# Mutating a helical minibinder against a Bacteroidota acylphosphatase

The starting design was an 89-residue minibinder that laid its first helix against an acylphosphatase from Bacteroidota.

Target: MAQRSVHIIVTGRVQGVGYRWFVTQKAADYKITGWVRNLPDQNIEIVAHGTKPDMEVFIDWVKIGPTRARVLSVSVSDFVTESIPDSFSVR

Starting binder: QEEEDDDDDDEENIRILELLLNIIEKELIRDVKVPERLARQIVRELRSSPEFQELREAIRRGDYSGIYRAAKRLYRAALEILRRRLRRQ

This is the structural model for those sequences.
């Protein structure tokens, strides 16, 4: 089973619009573990772990965002880790 | 050359539409195990469907609940195209 671990930065009108809840729901839908948090610079930060096919769909949903969001850019960086959490949380 | 923020709505509508089509294609491959070439063919056929026109219109109107419903109908249409193709083999 091919795993991906990604670090994601979301920019735009993305705080105060239900973004973290949206990400949590999509993470559950696609069996993604990790976490999401608001950054002080108004961006959203996500660390996500999952299989390649699940991750690809999850990232597309991150690019869409919830209805009240306006997503301007999504930066995705793959990284290698041996430590994969078993849940998805808001930080 | 920087882009104007007001032009983002048309670009945003196209971006959302294409992302939803990408999701449908990936769901066919991921969940239903459709080969990639067949999934692309199904999505190409979807572009001429009435369900696709409903989705485009919902996005243009900014009708967010309508977008969600139209996307679900479009996925069901994709599955119907698949079912028809599998029966003809």
């Amino acid at each position: 089973m091919a795993q991906r671990s990604v670090h994601i930065i979301v920019t735009g009108r993305v705080q105060g619009v239900g973004y973290r809840w949206f990400v949590t729901q999509k993470a559950a839908d696609y069996k993604i573990t990790g976490w999401v948090r608001n950054l002080p610079d108004q961006n959203i930060e996500i660390v996500a772990h999952g299989t390649k096919p699940d991750m690809e769909v999850f990232i597309d949903w991150v690019k869409i965002g919830p209805t009240r969001a306006r997503v301007l850019s999504v930066s995705v960086s793959d990284f290698v880790t041996e430590s994969i959490p078993d849940s998805f949380s808001v930080r | 050359q920087e882009e104007e923020d007001d032009d983002d709505d048309d670009e945003e509508n196209i971006r959302i539409l294409e992302l939803l089509l990408n999701i449908i294609e990936k769901e066919l491959i991921r969940d239903v195990k459709v080969p990639e070439r067949l999934a692309r063919q199904i999505v190409r056929e979807l572009r001429s469907s009435p369900e696709f026109q409903e989705l485009r219109e919902a996005i243009r109107r900014g009708d967010y609940s309508g977008i969600y419903r139209a996307a679900k109908r479009l996925y069901r249409a994709a599955l119907e195209i698949l079912r028809r193709r599998l029966r003809r083999q």

The binder's I16, L19, L20 and I23 formed a hydrophobic stripe over the target's helical V57, D60, W61, K63 and I64. On either side, binder D9 formed a salt bridge with target R70, and binder K26 and R30 with target D60 and D54. From helix 4, binder Y64 reached the target's loop residue T67.

All structures and outcomes here were computed, and none was checked by experiment. Each round was compared with the incumbent, the best design up to that point. Mutations always refer to the binder.

## Round 1: R15→K/N22→P

R15 hydrogen-bonded to the backbone of target K63, while N22 only grazed target D60. The pair was predicted to diminish binding sharply, leaving no reliable pose. Proline probably disrupted helix 1, although lysine's shorter reach may also have mattered.

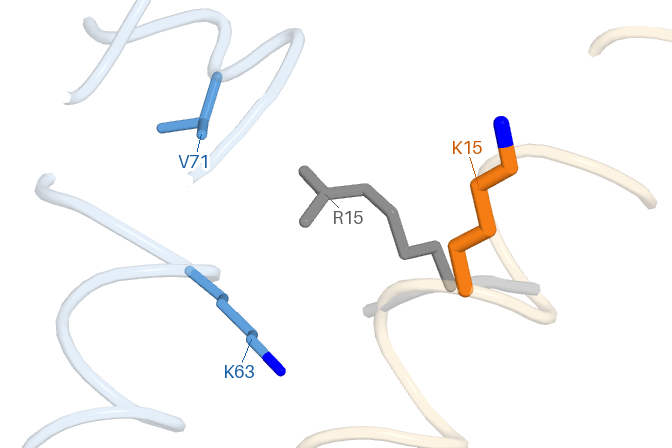
R15→K overlaid on the incumbent's pose near K63 and V71, with the old side chain gray, the new one orange and target residues blue. Dashes in these pictures mark polar contacts in a single prediction; the text counts only contacts that most of the models share.

## Round 2: I16→V/I23→A

I16 rested on target I64, and I23 on target V57, D60 and W61. Predicted affinity was far lower, and the binder could not be placed with confidence. Both mutations removed carbon from the stripe, plausibly loosening its fit.

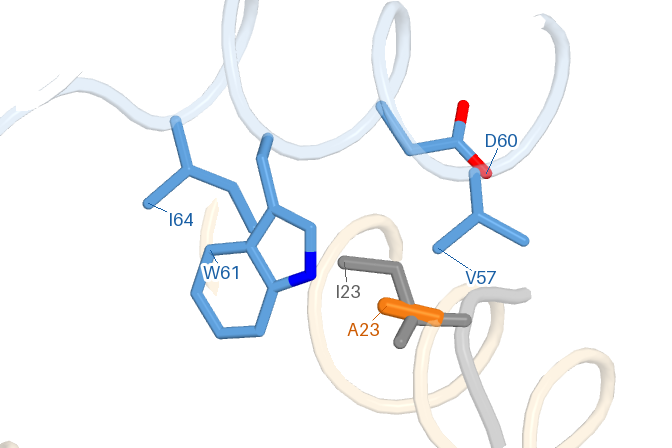
I23→A with target V57, D60, W61 and I64.

## Round 3: I23→V/R30→H

This round trimmed I23 less and replaced R30, which lay against target Y30 and P53 and paired with D54. The complex was predicted to be strongly destabilized, with no dependable pose. Histidine, short and mostly neutral, would struggle to keep that salt bridge, but valine could equally have been responsible.

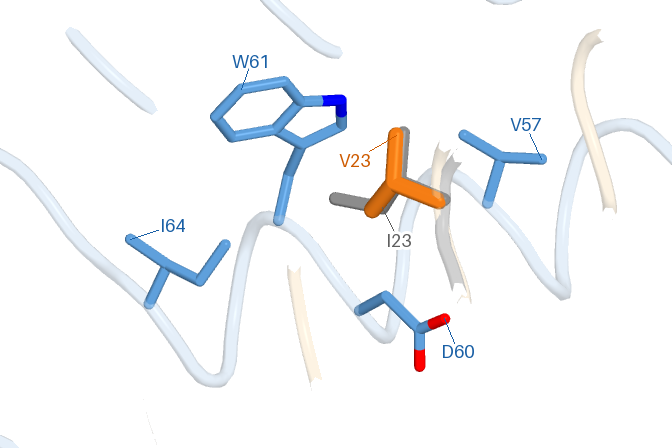
I23→V overlaid on the incumbent's pose near target V57, D60, W61 and I64.

## Round 4: K26→R/R30→Y

K26 ran along target E56 and V57 and paired with D60, much as R30 paired with target D54. Predicted affinity fell steeply and the pose became uncertain. Tyrosine gave up a charge facing an acidic surface, and arginine changed the shape of another; their effects could not be separated.

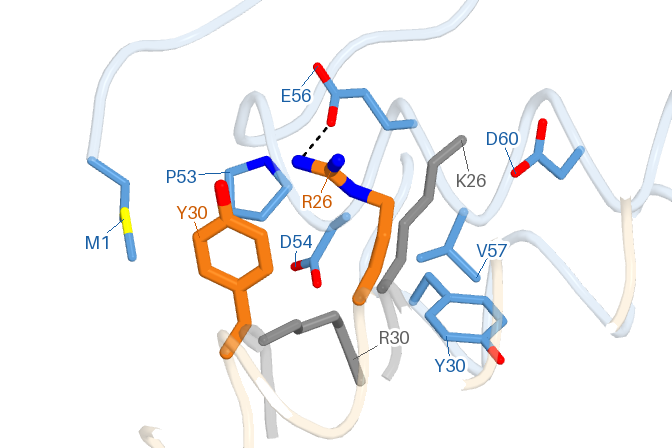
K26→R/R30→Y with target Y30, P53, D54, E56, V57 and D60.

## Round 5: L20→I/K26→T

L20 contacted target W61 and I64, and K26 supplied the bridge to target D60. These mutations were predicted to diminish binding greatly, and no convincing pose emerged. Threonine cannot form a salt bridge, and both replacements are β-branched, which may have suited the helix less well.

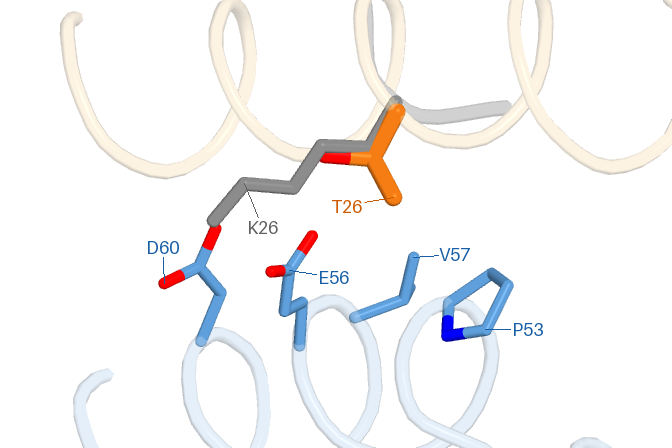
K26→T overlaid on the incumbent's pose near target P53, E56, V57 and D60.

## Round 6: I23→S

Serine alone replaced the isoleucine covering target V57, D60 and W61. Predicted affinity was much lower, without a trustworthy pose. A small polar side chain presumably left the target's valine and tryptophan poorly covered.

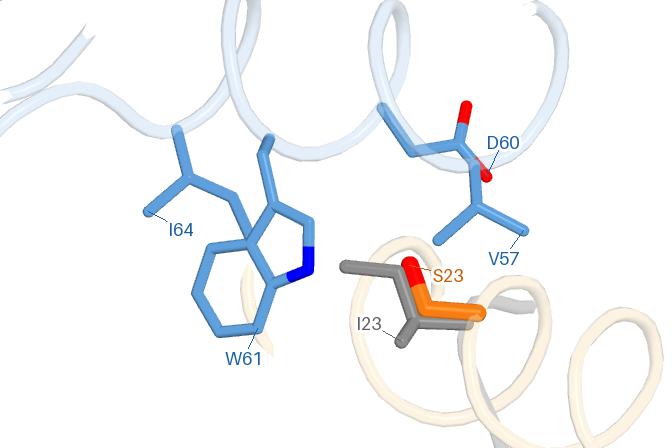
I23→S overlaid on the incumbent's pose near target V57, D60, W61 and I64.

## Round 7: I16→R/K26→R

Arginines replaced I16, on target I64, and K26, beside target D60. The pair was predicted to destabilize the complex severely, and the binder's position was unresolved. A charge against I64 would be costly, though K26→R, shared with round 4, was also suspect.

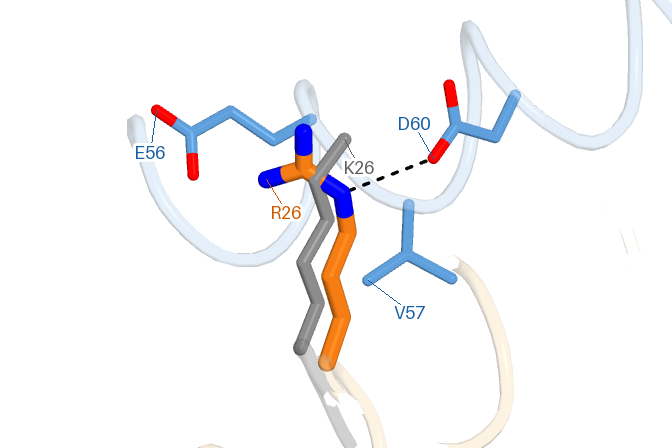
K26→R with target E56, V57 and D60.

## Round 8: R15→E

This mutation reversed the charge of the residue bonded to the backbone of target K63. Predicted binding weakened drastically, and no pose was credible. Glutamate cannot donate a hydrogen bond to a backbone carbonyl, which likely outweighed any attraction to the lysine.

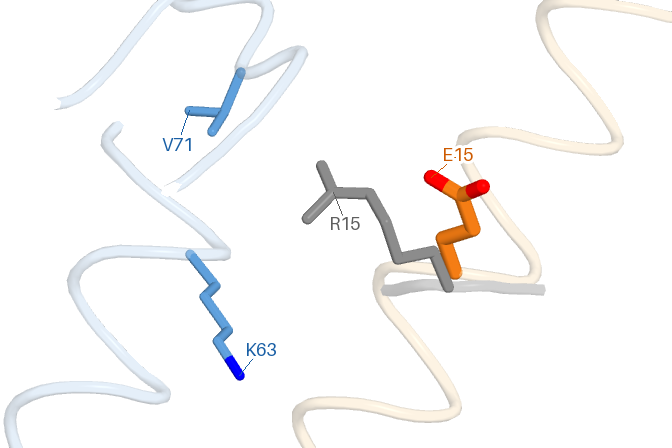
R15→E with target K63 and V71.

## Round 9: L19→Y

L19 nestled among target D60, K63 and I64. With tyrosine, predicted affinity was far lower and the placement unreliable. The rigid ring may have been too large for a spot so close to the target helix.

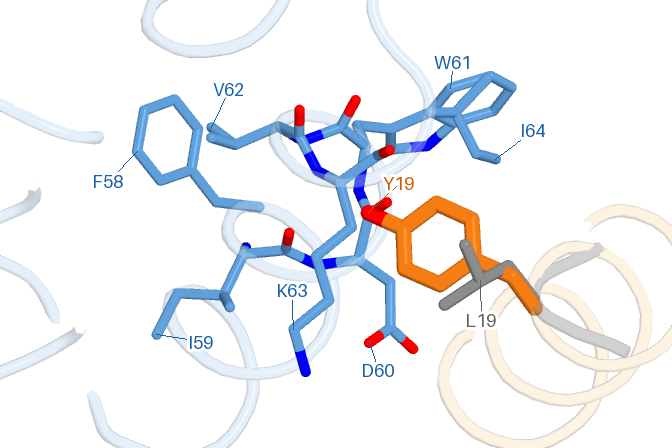
L19→Y overlaid on the incumbent's pose near target D60, W61, K63 and I64.

## Round 10: I23→V

Valine was now tried by itself against target V57, D60 and W61. Even this was predicted to diminish binding sharply, again without a settled pose. Losing one carbon was enough to account for round 3, suggesting a very close fit.

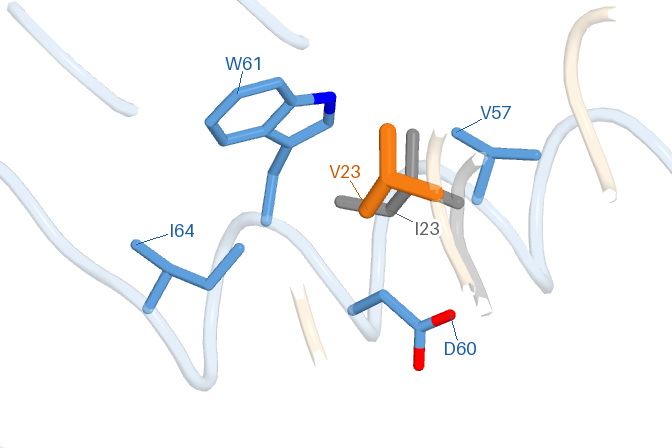
I23→V with target V57, D60, W61 and I64.

## Round 11: R30→A/Y64→L

R30 engaged target Y30, P53 and D54, while Y64 leaned on target T67. The modelled complex was greatly destabilized and had no well-defined arrangement. Alanine removed both packing and charge, but leucine's share of the loss was unknown.

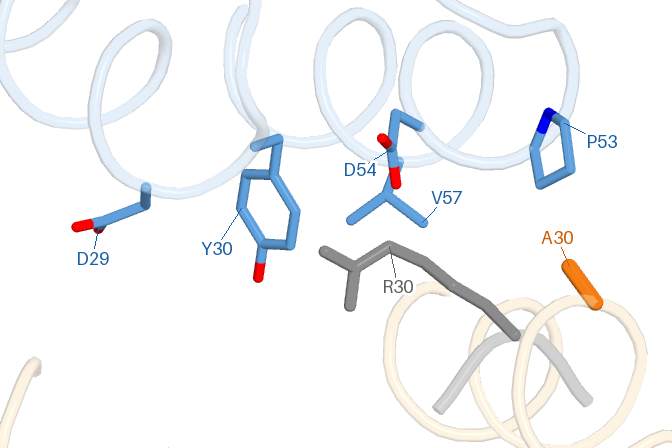
R30→A with target Y30, P53, D54 and V57.

## Round 12: D9→Y/R30→Y

Tyrosines replaced the residues that formed salt bridges with target R70 and D54. Predicted affinity was lower, although a pose survived. Binder Y9 found no steady partner, while binder Y30 touched target P53 and hydrogen-bonded to E56. Binder I16 also lost contact with target I64. The new hydrogen bond apparently did not repay these losses.

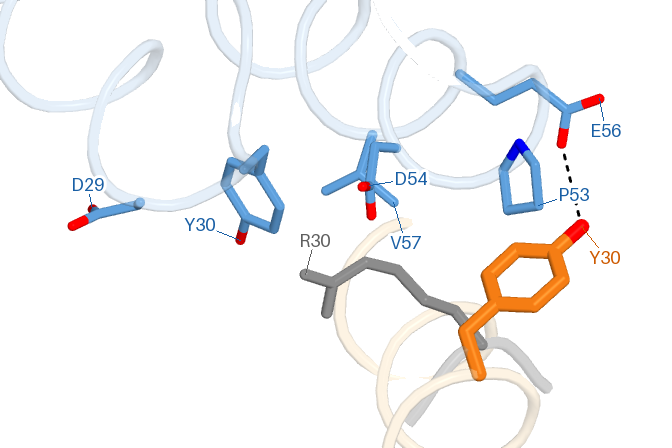
R30→Y with target Y30, P53, D54, E56 and V57.

## Round 13: I23→W/R30→H

Tryptophan went into the isoleucine's place over target V57, D60 and W61, and histidine replaced the partner of target D54. Predicted binding was much weaker, with no believable pose. Crowding at position 23 was plausible, but so was the loss of the salt bridge.

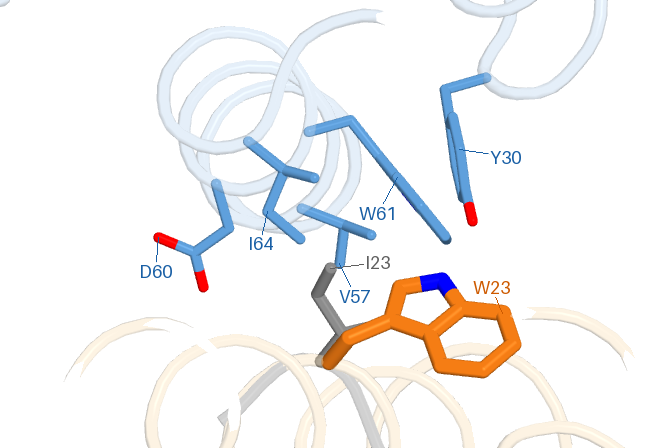
I23→W overlaid on the incumbent's pose near target Y30, V57, D60, W61 and I64.

## Round 14: N22→R/A71→Y

N22 scarcely reached target D60, and A71, on helix 4, had no consistent target contact. Together the mutations were predicted to boost binding, and this became the incumbent. R22 formed a salt bridge with target D60, despite the like charge of target K63 nearby, and Y71 packed against target W61. Either or both could have helped, each adding an interaction where little was at stake.

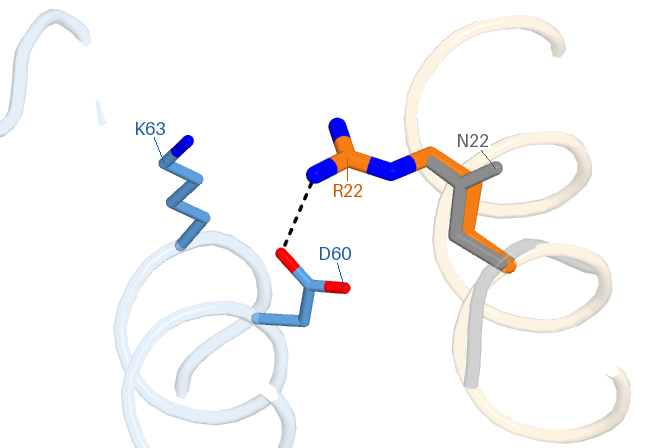
N22→R with target D60 and K63.

## Round 15: Y64→Q

Binder Y64 rested against target T67. Glutamine was predicted to stabilize the complex and was carried forward. It packed against target P66 and T67 and hydrogen-bonded to both the backbone and side chain of T67. A flexible amide seemed to match this loop's polar groups better than the ring had.

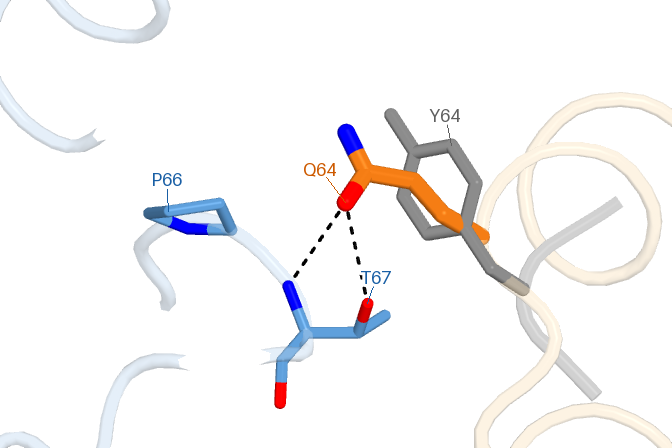
Y64→Q with target P66 and T67.

## Round 16: Q64→N

Asparagine shortened the side chain that now engaged target P66 and T67. Predicted affinity was lower, so glutamine stayed. N64 still touched T67 and bonded to its side chain, but lost P66 and the backbone hydrogen bond, probably for lack of reach.

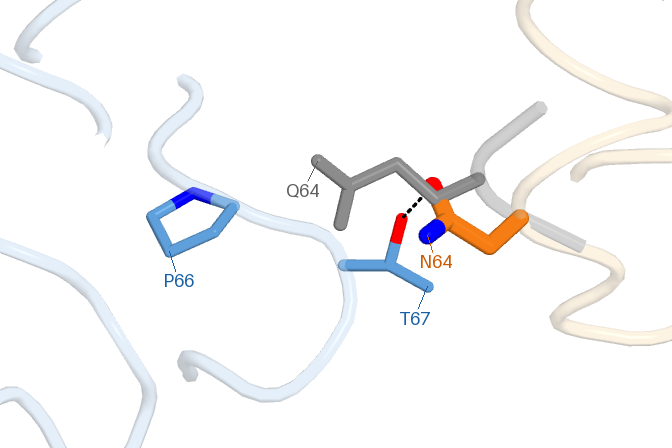
Q64→N with target P66 and T67.

## Round 17: E27→R

E27 hydrogen-bonded to target Y30. Arginine was predicted to diminish binding greatly, and it only brushed that tyrosine. Besides losing the bond, it put another positive charge between the binder's K26 and R30, which may have been unfavorable.

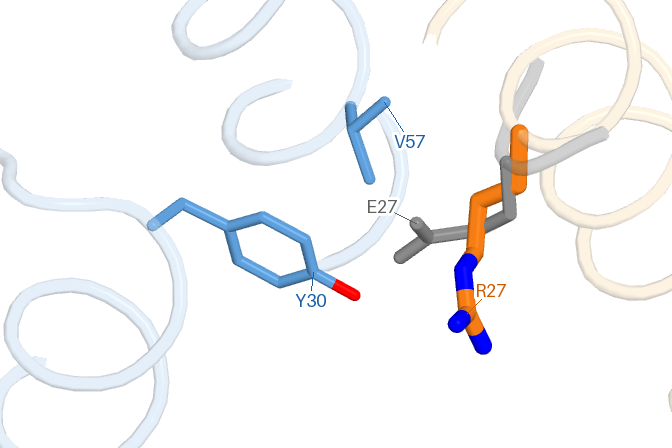
E27→R with target Y30 and V57.

## Round 18: E12→N/L20→Y

In the incumbent, E12 packed against target R70 and formed a salt bridge with it, while L20 contacted target W61 and I64. Predicted affinity was higher, and both mutations were kept. N12 retained the packing without the bridge, and Y20 met the same partners as leucine, perhaps covering them more fully.

Elsewhere, binder R15 gained a hydrogen bond to the backbone of target V71, while binder Q64 lost target P66 and its hydrogen bonds to T67. With gains and losses so mixed, the contacts did not clearly explain the improvement.

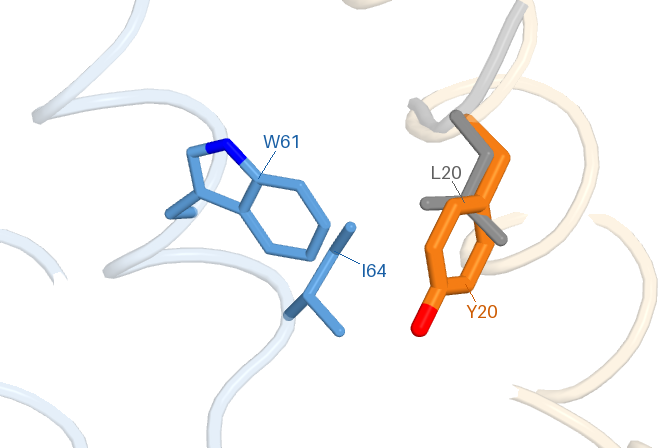
L20→Y with target W61 and I64.

## Round 19: E27→M/I67→A

E27 packed against and hydrogen-bonded to target Y30, while I67 only skimmed target T67. Predicted affinity was essentially unchanged, and the incumbent stayed. M27 and A67 made only marginal contact with those partners. However, the backbone of binder G62 gained a hydrogen bond to target T67, and binder Q64 regained target P66, possibly offsetting the loss. The glutamate's bond thus looked dispensable here, implicating arginine itself in round 17.

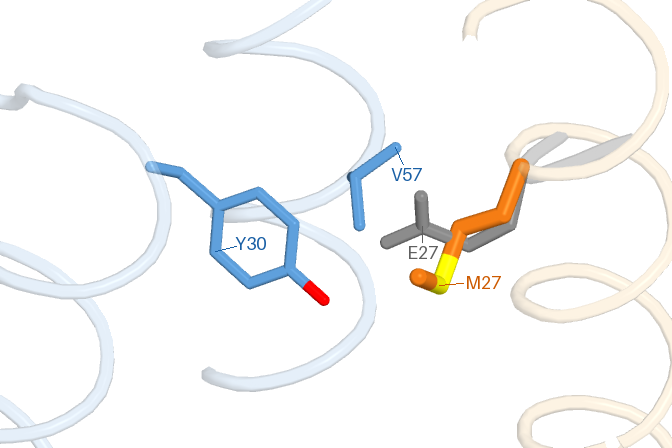
E27→M with target Y30 and V57.

## The final design

The best design came from round 18 and carried E12→N/L20→Y/N22→R/Y64→Q/A71→Y. Its interface was modelled with confidence, and its predicted affinity was far higher than that of the start.

Final binder: QEEEDDDDDDENNIRILELYLRIIEKELIRDVKVPERLARQIVRELRSSPEFQELREAIRRGDQSGIYRAYKRLYRAALEILRRRLRRQ

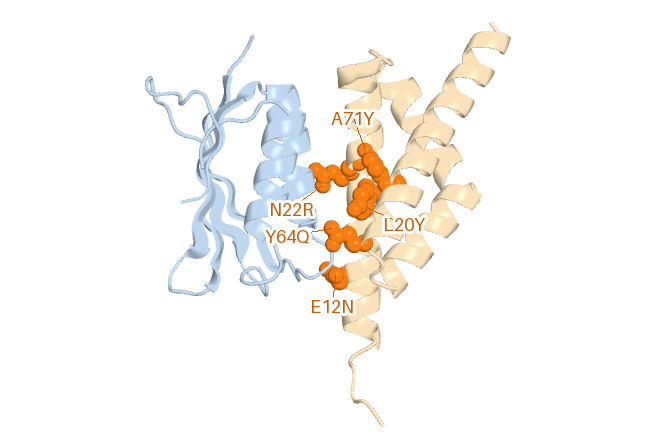
The final complex, with the target pale blue, the binder pale orange and the changed side chains as orange spheres.

## What this target wants

The predictions favored a closely fitted hydrophobic stripe over target V57, W61 and I64, built from binder I16, L19 and I23. Valine or serine at 23, or tyrosine at 19, was each enough to lose the pose. Aromatics did fit against target W61 from binder positions 20 and 71, though each arrived with a second mutation.

Around this core, the favored designs placed long, positive side chains opposite the target's acids: R22 and K26 at D60, and R30 at D54. Binder R15 bonded to the backbone of target K63 and V71, and binder D9 paired with target R70, whereas the charge at position 12 could be spared. Beside target T67, glutamine at 64 was preferred to tyrosine or asparagine, although its hydrogen bonds did not persist.

The predictions argued against glutamate at 15 and arginine at 27. On the weaker evidence of paired mutations, they also disfavored proline within helix 1 and replacing I16, K26 or R30.